# Reviewing a minibinder against Enterococcus PTS sugar transporter subunit IIA

This site on PTS sugar transporter subunit IIA from Enterococcus mixes exposed aromatic rings with acidic and basic side chains. A binder has to cover greasy surface without stranding a charge away from water or a partner. All structures and outcomes here were computed, and no affinity was measured.

Target sequence: MHCRLFFTVEKLLTFFKEPLFICDQDFETKEEVLHFLCHCINEQYQMPNNFEALVFEREAFFGTDFLPMVAFPHPNVLIGSETVIAVAHLKKPIFWYKQSVRLVFLLVIAEQDHLKAKSLNDHLIKICTSSEKVNELIATNDFITFIHHLKE

Starting design, a helical minibinder of 73 residues: LSEEKKEDIKKSISLFSGEDAELLEKFAEAFIKGHEGDKEARKEARKYFQEIMHKGNKKMIVEMMFISLLIFN

Predicted complex (target, then binder):
């Protein structure tokens, strides 16, 4: 049991991709962040033409800054050839919808991974409800170290 | 949309009771209808979102995020 839970977390963390870990960019607005992340995903992965529009449509419904300092933008459909998570590690706080954020997790769940979506969300929420853990994630600009902090 | 996803939402809300469960049910119904194009339901979903955020209850916020991240085909 314990080994299966650890193995499951490690499998979920493979959705994070180093080319999609974005730091050292000068963003001023939520829209700039979302556009940049969608662009990076479109450059690397097979996405429908309306992918970015779906992300913006979902965000326009109501913002995804559910937890302090963190936002979870996403299209409201299962989409794409594979599941990926893009991260914007922001240099300064950006006002999102109700609060400012420093970390943005753009979640793209492919249809074949729909059963894993709950476990992924549960894990990210668990980590991001800890202000100490969020501060650790903010304090590192290194992808490998960032992923290591998500394991704990 | 799908009966499986509706059942998953019902099961997760059943972990709450009283006013909290009622608010989550209202949010879920409004969110689903709003996603399907109902403009008044979109307004209601935003209203319930704000009520849940205002209460500051982490478990309810997590549940609201779960509902909003369920992908409807």
């Amino acid at each position: 049991m314990h080994c299966r839970l650890f193995f499951t977390v490690e499998k979920l963390l493979t959705f994070f991709k180093e080319p999609l870990f974005i730091c050292d960019q000068d963003f001023e607005t939520k829209e700039e962040v979302l556009h940049f992340l969608c662009h990076c995903i479109n450059e690397q992965y097979q996405m429908p033409n309306n992918f970015e529009a779906l992300v913006f449509e979902r965000e326009a419904f109501f913002g995804t800054d559910f937890l302090p300092m963190v936002a979870f933008p996403h299209p409201n459909v299962l989409i794409g050839s594979e599941t990926v998570i893009a991260v914007a590690h922001l240099k300064k706080p950006i006002f999102w919808y109700k609060q400012s954020v420093r970390l943005v997790f753009l979640l793209v769940i492919a249809e074949q991974d729909h059963l894993k979506a709950k476990s992924l969300n549960d894990h990210l929420i668990k980590i991001c409800t800890s202000s100490e853990k969020v501060n650790e994630l903010i304090a590192t600009n290194d992808f490998i170290t960032f992923i290591h902090h998500l394991k704990e | 949309l799908s009966e499986e996803k509706k059942e998953d939402i019902k099961k997760s809300i059943s972990l709450f009771s009283g006013e909290d469960a009622e608010l989550l049910e209202k949010f879920a119904e409004a969110f689903i209808k709003g996603h399907e194009g109902d403009k008044e339901a979109r307004k209601e979903a935003r209203k319930y979102f704000q009520e849940i955020m205002h209460k500051g209850n982490k478990k309810m916020i997590v549940e609201m995020m779960f509902i909003s991240l369920l992908i409807f085909n």

Binder helices 2 and 3 initially lay against target F61 and F62, while helix 4 reached across target F66, F72 and I125. Each step mutated the best design so far. Target residues are labelled as such, and all others belong to the binder.

## 1. F27I

F27, in helix 2, rested against target F62. Replacing it with isoleucine was computed to be unfavorable, and the variant could not be placed reliably on the target. The shorter, branched side chain may have been a poor substitute for a ring at this aromatic contact.

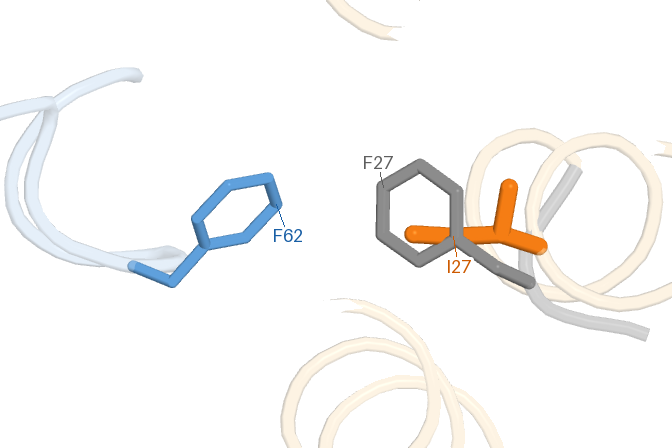
F27I beside target F62, with the old side chain gray, the new one orange and the target blue. These views use one predicted model apiece and draw its polar contacts as dashes; the discussion ignores those that don't recur across predictions.

## 2. F31A and M65R

F31 in helix 2 touched target F61 and F62, and M65 in helix 4 lay among target F66, F72 and I125. The pair of mutations was computed to be strongly unfavorable, with no dependable binding arrangement. Burying arginine among nonpolar residues was a plausible cost, though neither mutation was tested alone.

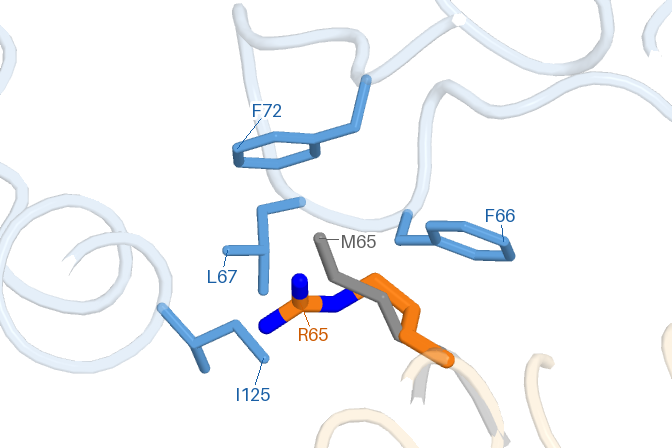
M65R overlaid on the earlier pose, with target F66, L67, F72 and I125.

## 3. F49Y and I61M

F49 in helix 3 contacted target F62, F66 and Y97, while I61 in helix 4 also met target F66. The prediction was unfavorable and left the binder's position uncertain. A buried tyrosine hydroxyl or a more flexible methionine could each have disturbed the packing around target F66.

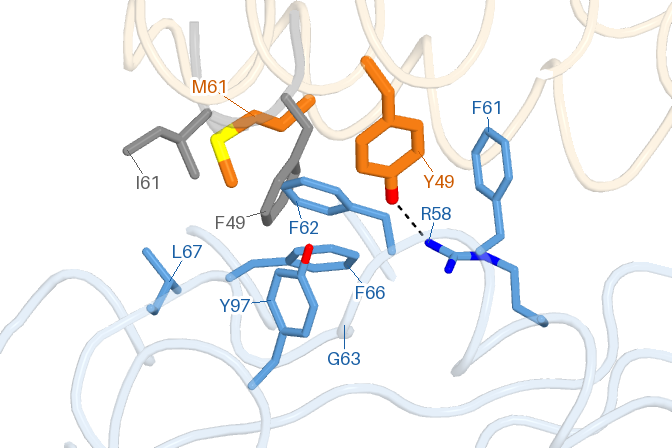
F49Y and I61M near target F62, F66 and Y97.

## 4. F31N and A45D

Both F31 and the helix 3 residue A45 leaned on target F61, with F31 also reaching target F62. This combination was computed to be highly unfavorable, and no trustworthy complex emerged. Polar groups, particularly a carboxylate, may have lost hydration against these rings without gaining partners.

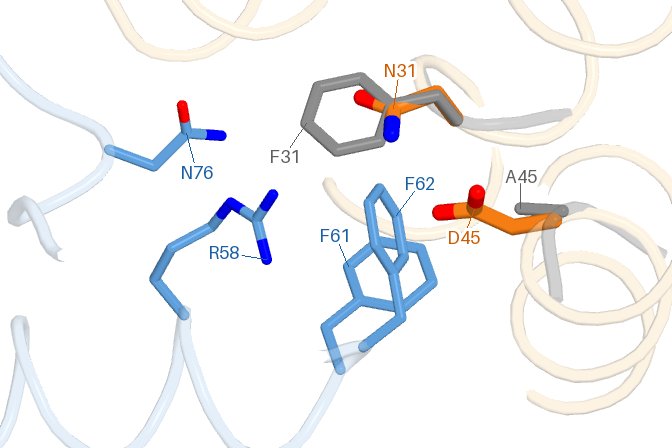
F31N and A45D overlaid on the earlier pose, with target R58, F61, F62 and N76.

## 5. M65Q

This step changed only M65, the residue lying against target F66, F72 and I125. Glutamine was computed to be unfavorable, so the starting design remained the best so far. The new contacts could not be assigned with confidence. Because glutamine is close to methionine in length, its polar amide was the likely mismatch with this hydrophobic patch.

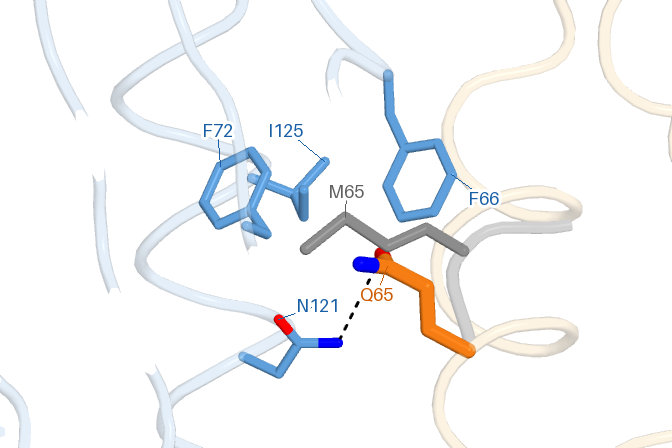
M65Q with target F66, F72, N121 and I125.

## 6. R42F and Q50D

In helix 3, R42 formed a salt bridge with target E57 and lay against target F61, whereas Q50 only grazed target Y97 and K98. Together the mutations were computed to be strongly favorable, and both were carried forward.

D50 hydrogen-bonded to target Y97 and formed a salt bridge with target K98. F42 kept the contact with target F61, while K39 took over the pairing with target E57. The new aspartate interactions offered a plausible explanation, but this step did not separate the two mutations.

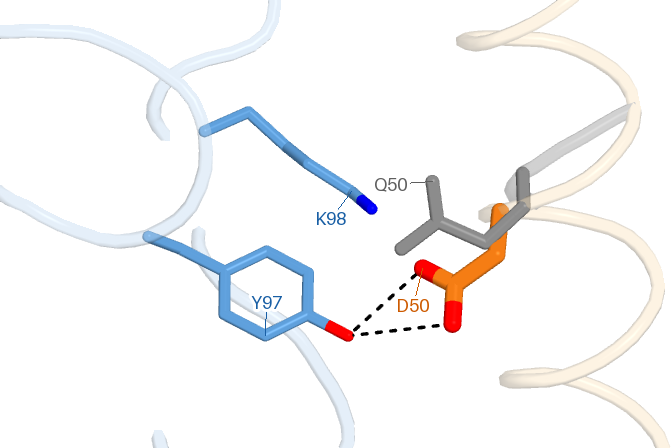
Q50D with target Y97 and K98.

## 7. F42R and M65E

F42 now sat against target F61, and M65 touched target F66, L67, F72 and I125. Restoring arginine while introducing glutamate was computed to be very unfavorable. The binder shifted. R42 still met target F61, but E65 kept only target F66 and I125, and the K39 salt bridge disappeared. A charge in the nonpolar patch was the likelier problem, given the result for M65Q.

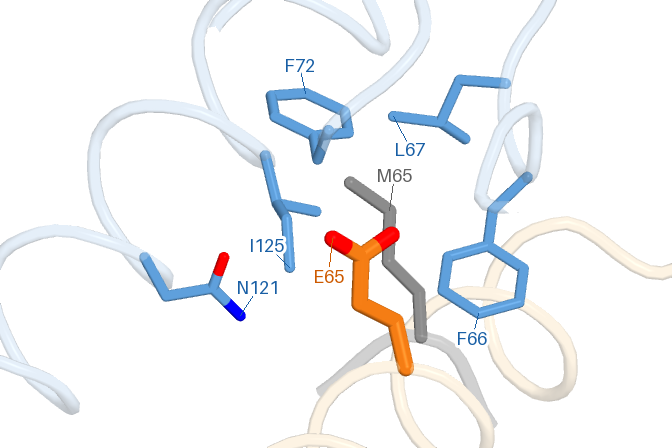
M65E with target F66, L67, F72, N121 and I125.

## 8. F42M and F49A

These mutations replaced F42, next to target F61, and F49, which spanned target F62, F66, Y97 and K98. The computed effect was unfavorable by a wide margin. In a shifted complex, M42 retained target F61, but A49 reached only target F62. Losing the broad coverage of the F49 ring probably mattered, although M42 may have contributed.

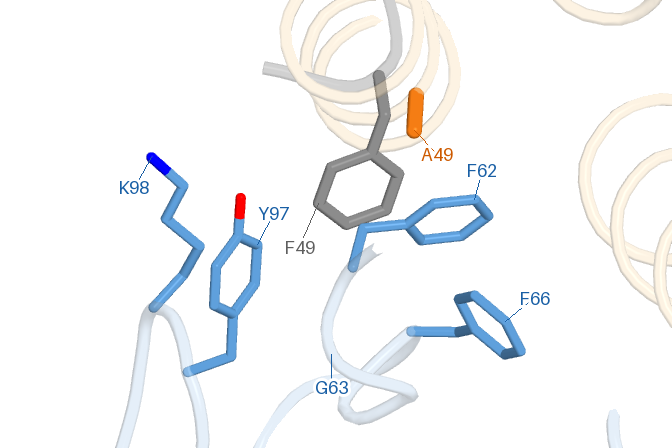
F49A with target F62, G63, F66, Y97 and K98.

## 9. F31D and F72L

F31 contacted target R58 and F62, and binder F72, at the end of helix 4, lay across target R58, F61, H74 and N76. The variant was computed to be strongly unfavorable and had no reliable placement. Aspartate may have been poorly suited beside target F62, or leucine may have covered too little of the ring's former surface.

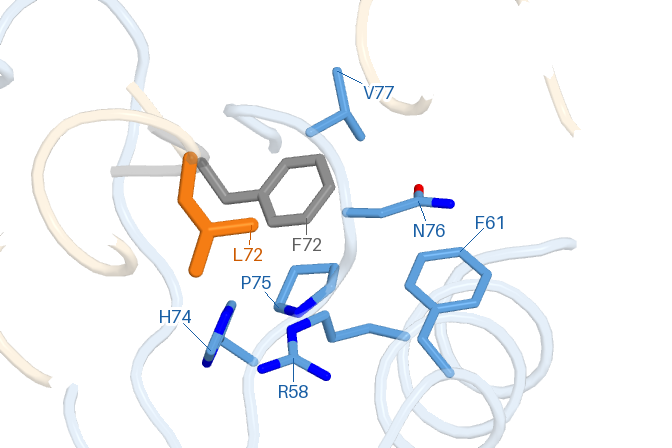
F72L overlaid on the earlier pose, with target R58, F61, H74 and N76.

## 10. F31W and F49W

Tryptophan replaced both F31, beside target R58 and F62, and F49, among target F62, F66, Y97 and K98. The calculation came out heavily unfavorable. The binder moved, with W31 meeting target F61, F62 and N76, and W49 losing target Y97 and K98. One or both larger rings probably did not fit the previous arrangement.

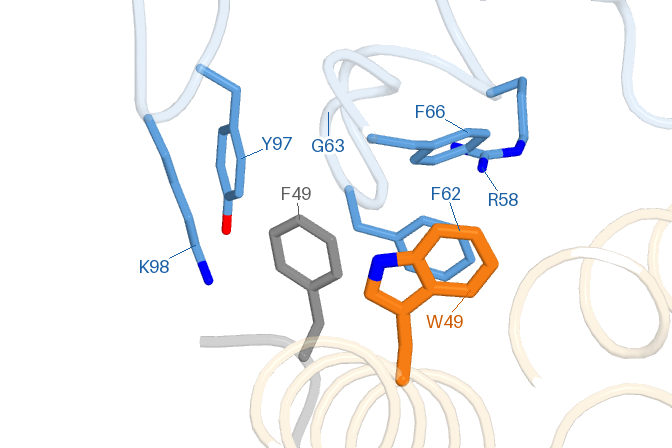
F49W with target F62, F66, Y97 and K98.

## 11. H54D

H54, a turn beyond D50 in helix 3, had no persistent contact with the target. Aspartate was computed to be favorable here and joined R42F and Q50D in the best design so far. D54 formed a salt bridge with target K98. As this was the only mutation, the gain likely came from placing another negative charge within reach of that lysine.

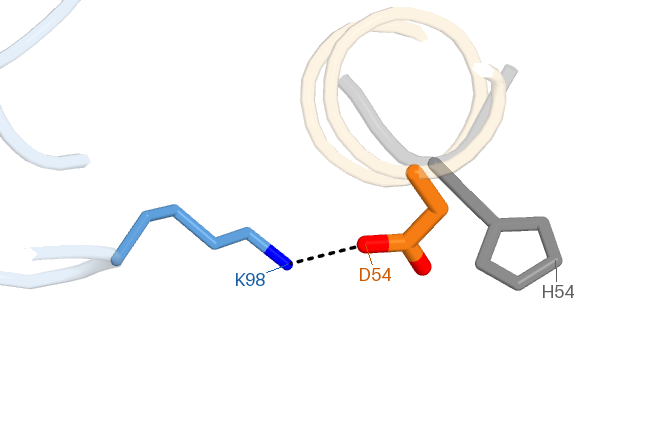
H54D with target K98.

## 12. M65F and F66L

M65 lay against target F66, L67, F72 and I125, and its neighbor, binder F66, touched target I125. Changing both was computed to be unfavorable. L66 kept target I125, but F65 lost target L67. The D8 salt bridge to target K118 also went, as did the S68 contacts with target R58 and F66. A rigid ring may have followed this patch less well than methionine, though the share due to F66L was unresolved.

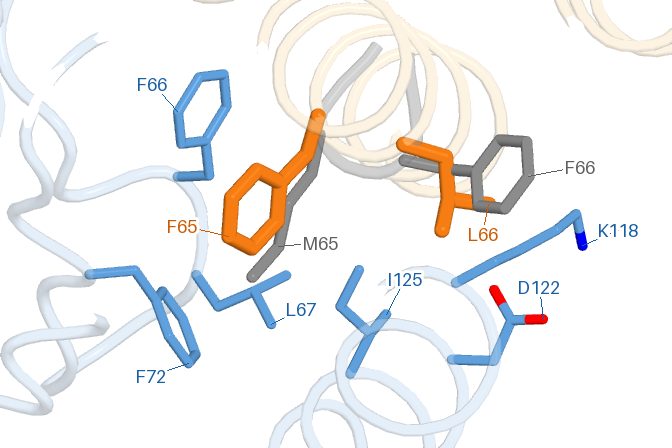
M65F and F66L with target F66, L67, F72 and I125.

## 13. M53I

M53, in helix 3, rested on target F66 and K98. Isoleucine was computed to be strongly unfavorable, and the model settled on no convincing complex. Since both residues are hydrophobic, shape was the probable cause: isoleucine branches close to the backbone and lacks methionine's flexible reach.

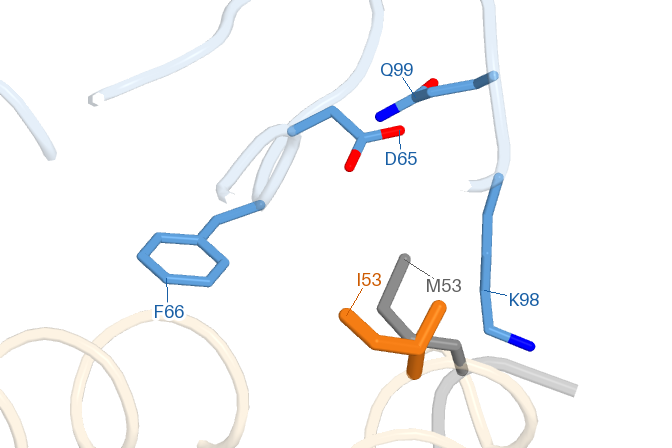
M53I with target D65, F66, K98 and Q99.

## 14. D54F and S68A

D54 paired with target K98, while S68 in helix 4 hydrogen-bonded to target R58 and touched target F66. The predicted result was very unfavorable, with the binding geometry left in doubt. Neither new side chain could make its predecessor's polar interaction, so either loss might have been responsible.

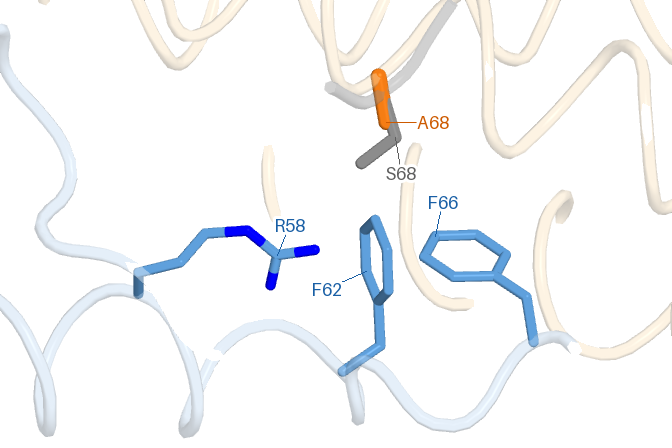
S68A overlaid on the earlier pose, with target R58, F62 and F66.

## 15. F31Y and D50N

F31 touched target R58 and F62, and D50 held a hydrogen bond to target Y97 and a salt bridge to target K98. This pair was computed to be unfavorable. The binder adopted a different orientation, where Y31 met target F61 and hydrogen-bonded to target N76. N50 touched target F62 and hydrogen-bonded to target K98, but a neutral amide may not have made up for the lost charge.

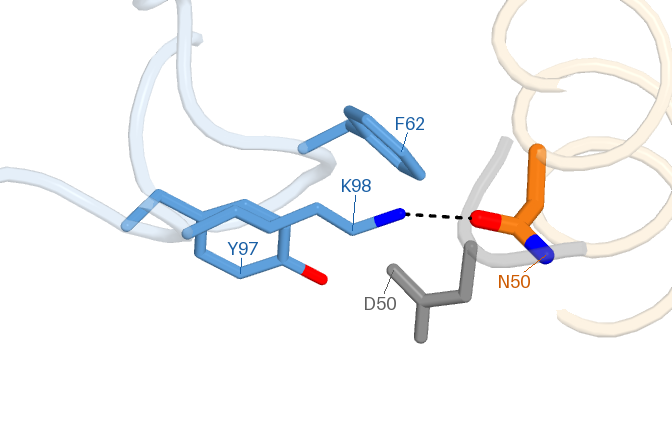
D50N with target F62, Y97 and K98.

## 16. F31Y

Here tyrosine alone replaced F31, beside target R58 and F62. The mutation was computed to be roughly neutral and was not kept. Y31 retained target F62 and hydrogen-bonded to target R58, but S68 lost its own bond to that arginine, and binder F72 lost target R58 and F61. These changes may have cancelled out. The comparison suggested that D50N, alone or in combination, caused the previous decline.

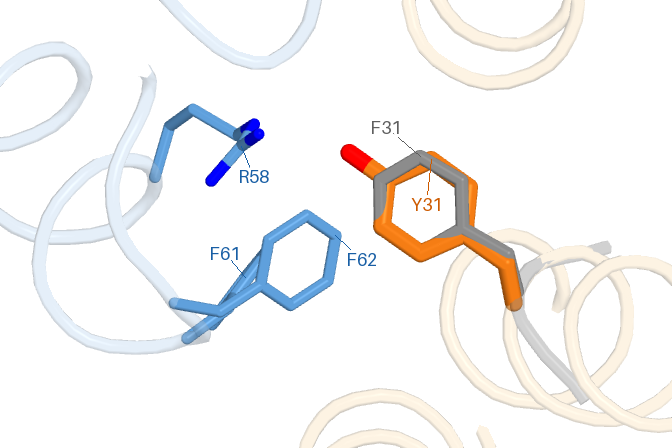
F31Y with target R58, F61 and F62.

## 17. E4S

E4, in helix 1, only brushed target K118. Serine left the prediction essentially unchanged and was not carried forward. S4 had no lasting target contact, while R46 traded its contact with target Y97 for a hydrogen bond to the backbone of target A60. Position 4 appeared to be peripheral.

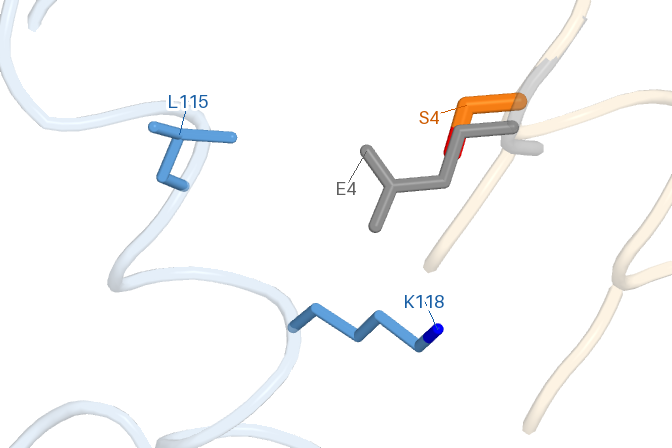
E4S with target L115 and K118.

## 18. F31A and F42R

F31 lay against target R58 and F62, and F42 against target F61. The combination was computed to be favorable, and both mutations were kept.

A31 still touched target F62. R42 lay on target F61 and replaced K39 in the salt bridge with target E57. A45 gained contact with target F62, while H35 and R46 gained hydrogen bonds to the backbones of target N76 and A60, respectively. A smaller residue at 31 may have let these helices settle closer, though neither mutation was isolated. Both had appeared in unfavorable pairs, which in hindsight pointed further toward the charges at position 65 in steps 2 and 7.

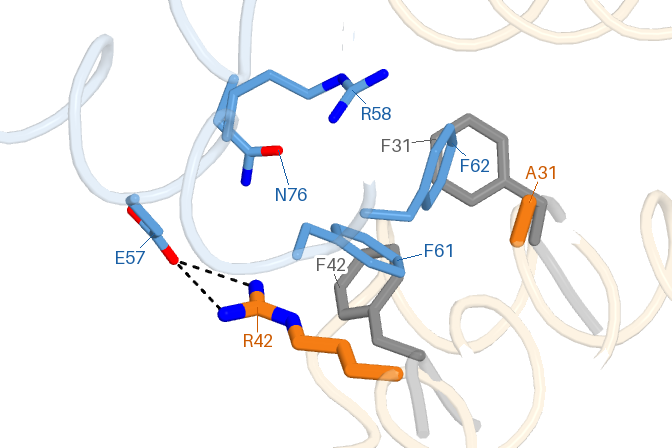
F31A and F42R with target E57, R58, F61, F62 and N76.

## The final design and what the target wants

Step 18 gave the best design overall, computed to be far more favorable than the start. It carried F31A, Q50D and H54D, with position 42 back at arginine, and its interface was predicted with confidence.

Final sequence: LSEEKKEDIKKSISLFSGEDAELLEKFAEAAIKGHEGDKEARKEARKYFDEIMDKGNKKMIVEMMFISLLIFN

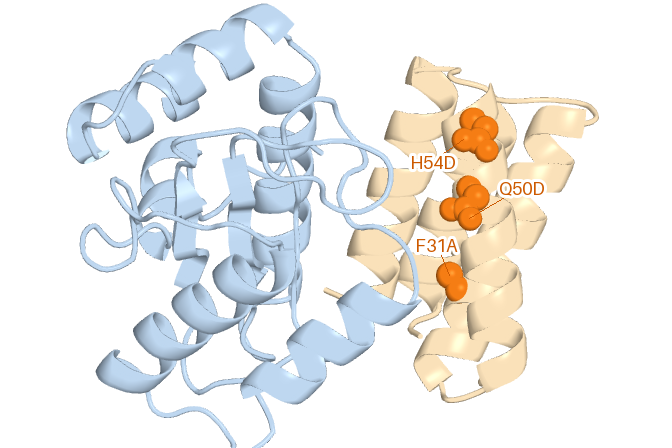
The final complex, with the target pale blue, the binder pale orange and the F31A, Q50D and H54D side chains as orange spheres.

The predictions favored a hydrophobic center of well-matched shapes: F49 across target F62, F66 and Y97, M53 against target F66 and K98, and M65 among target F66, L67, F72 and I125. Single mutations supported both methionines. The evidence for F49, S68 and binder F72 came only from pairs. Beside target F62, phenylalanine was preferred to isoleucine at 27, whereas position 31 accepted tyrosine or, together with R42, alanine.

Around that center, the predictions favored complementary charges: aspartates at 50 and 54 facing target Y97 and K98, and arginine at 42 facing target E57 when paired with A31. In the final model, D50 held the hydrogen bond and D54 the salt bridge.

The predictions argued against polar or charged residues at 65 and isoleucine at 53. With less certainty, they also argued against shrinking or enlarging F49 and removing either aspartate's charge.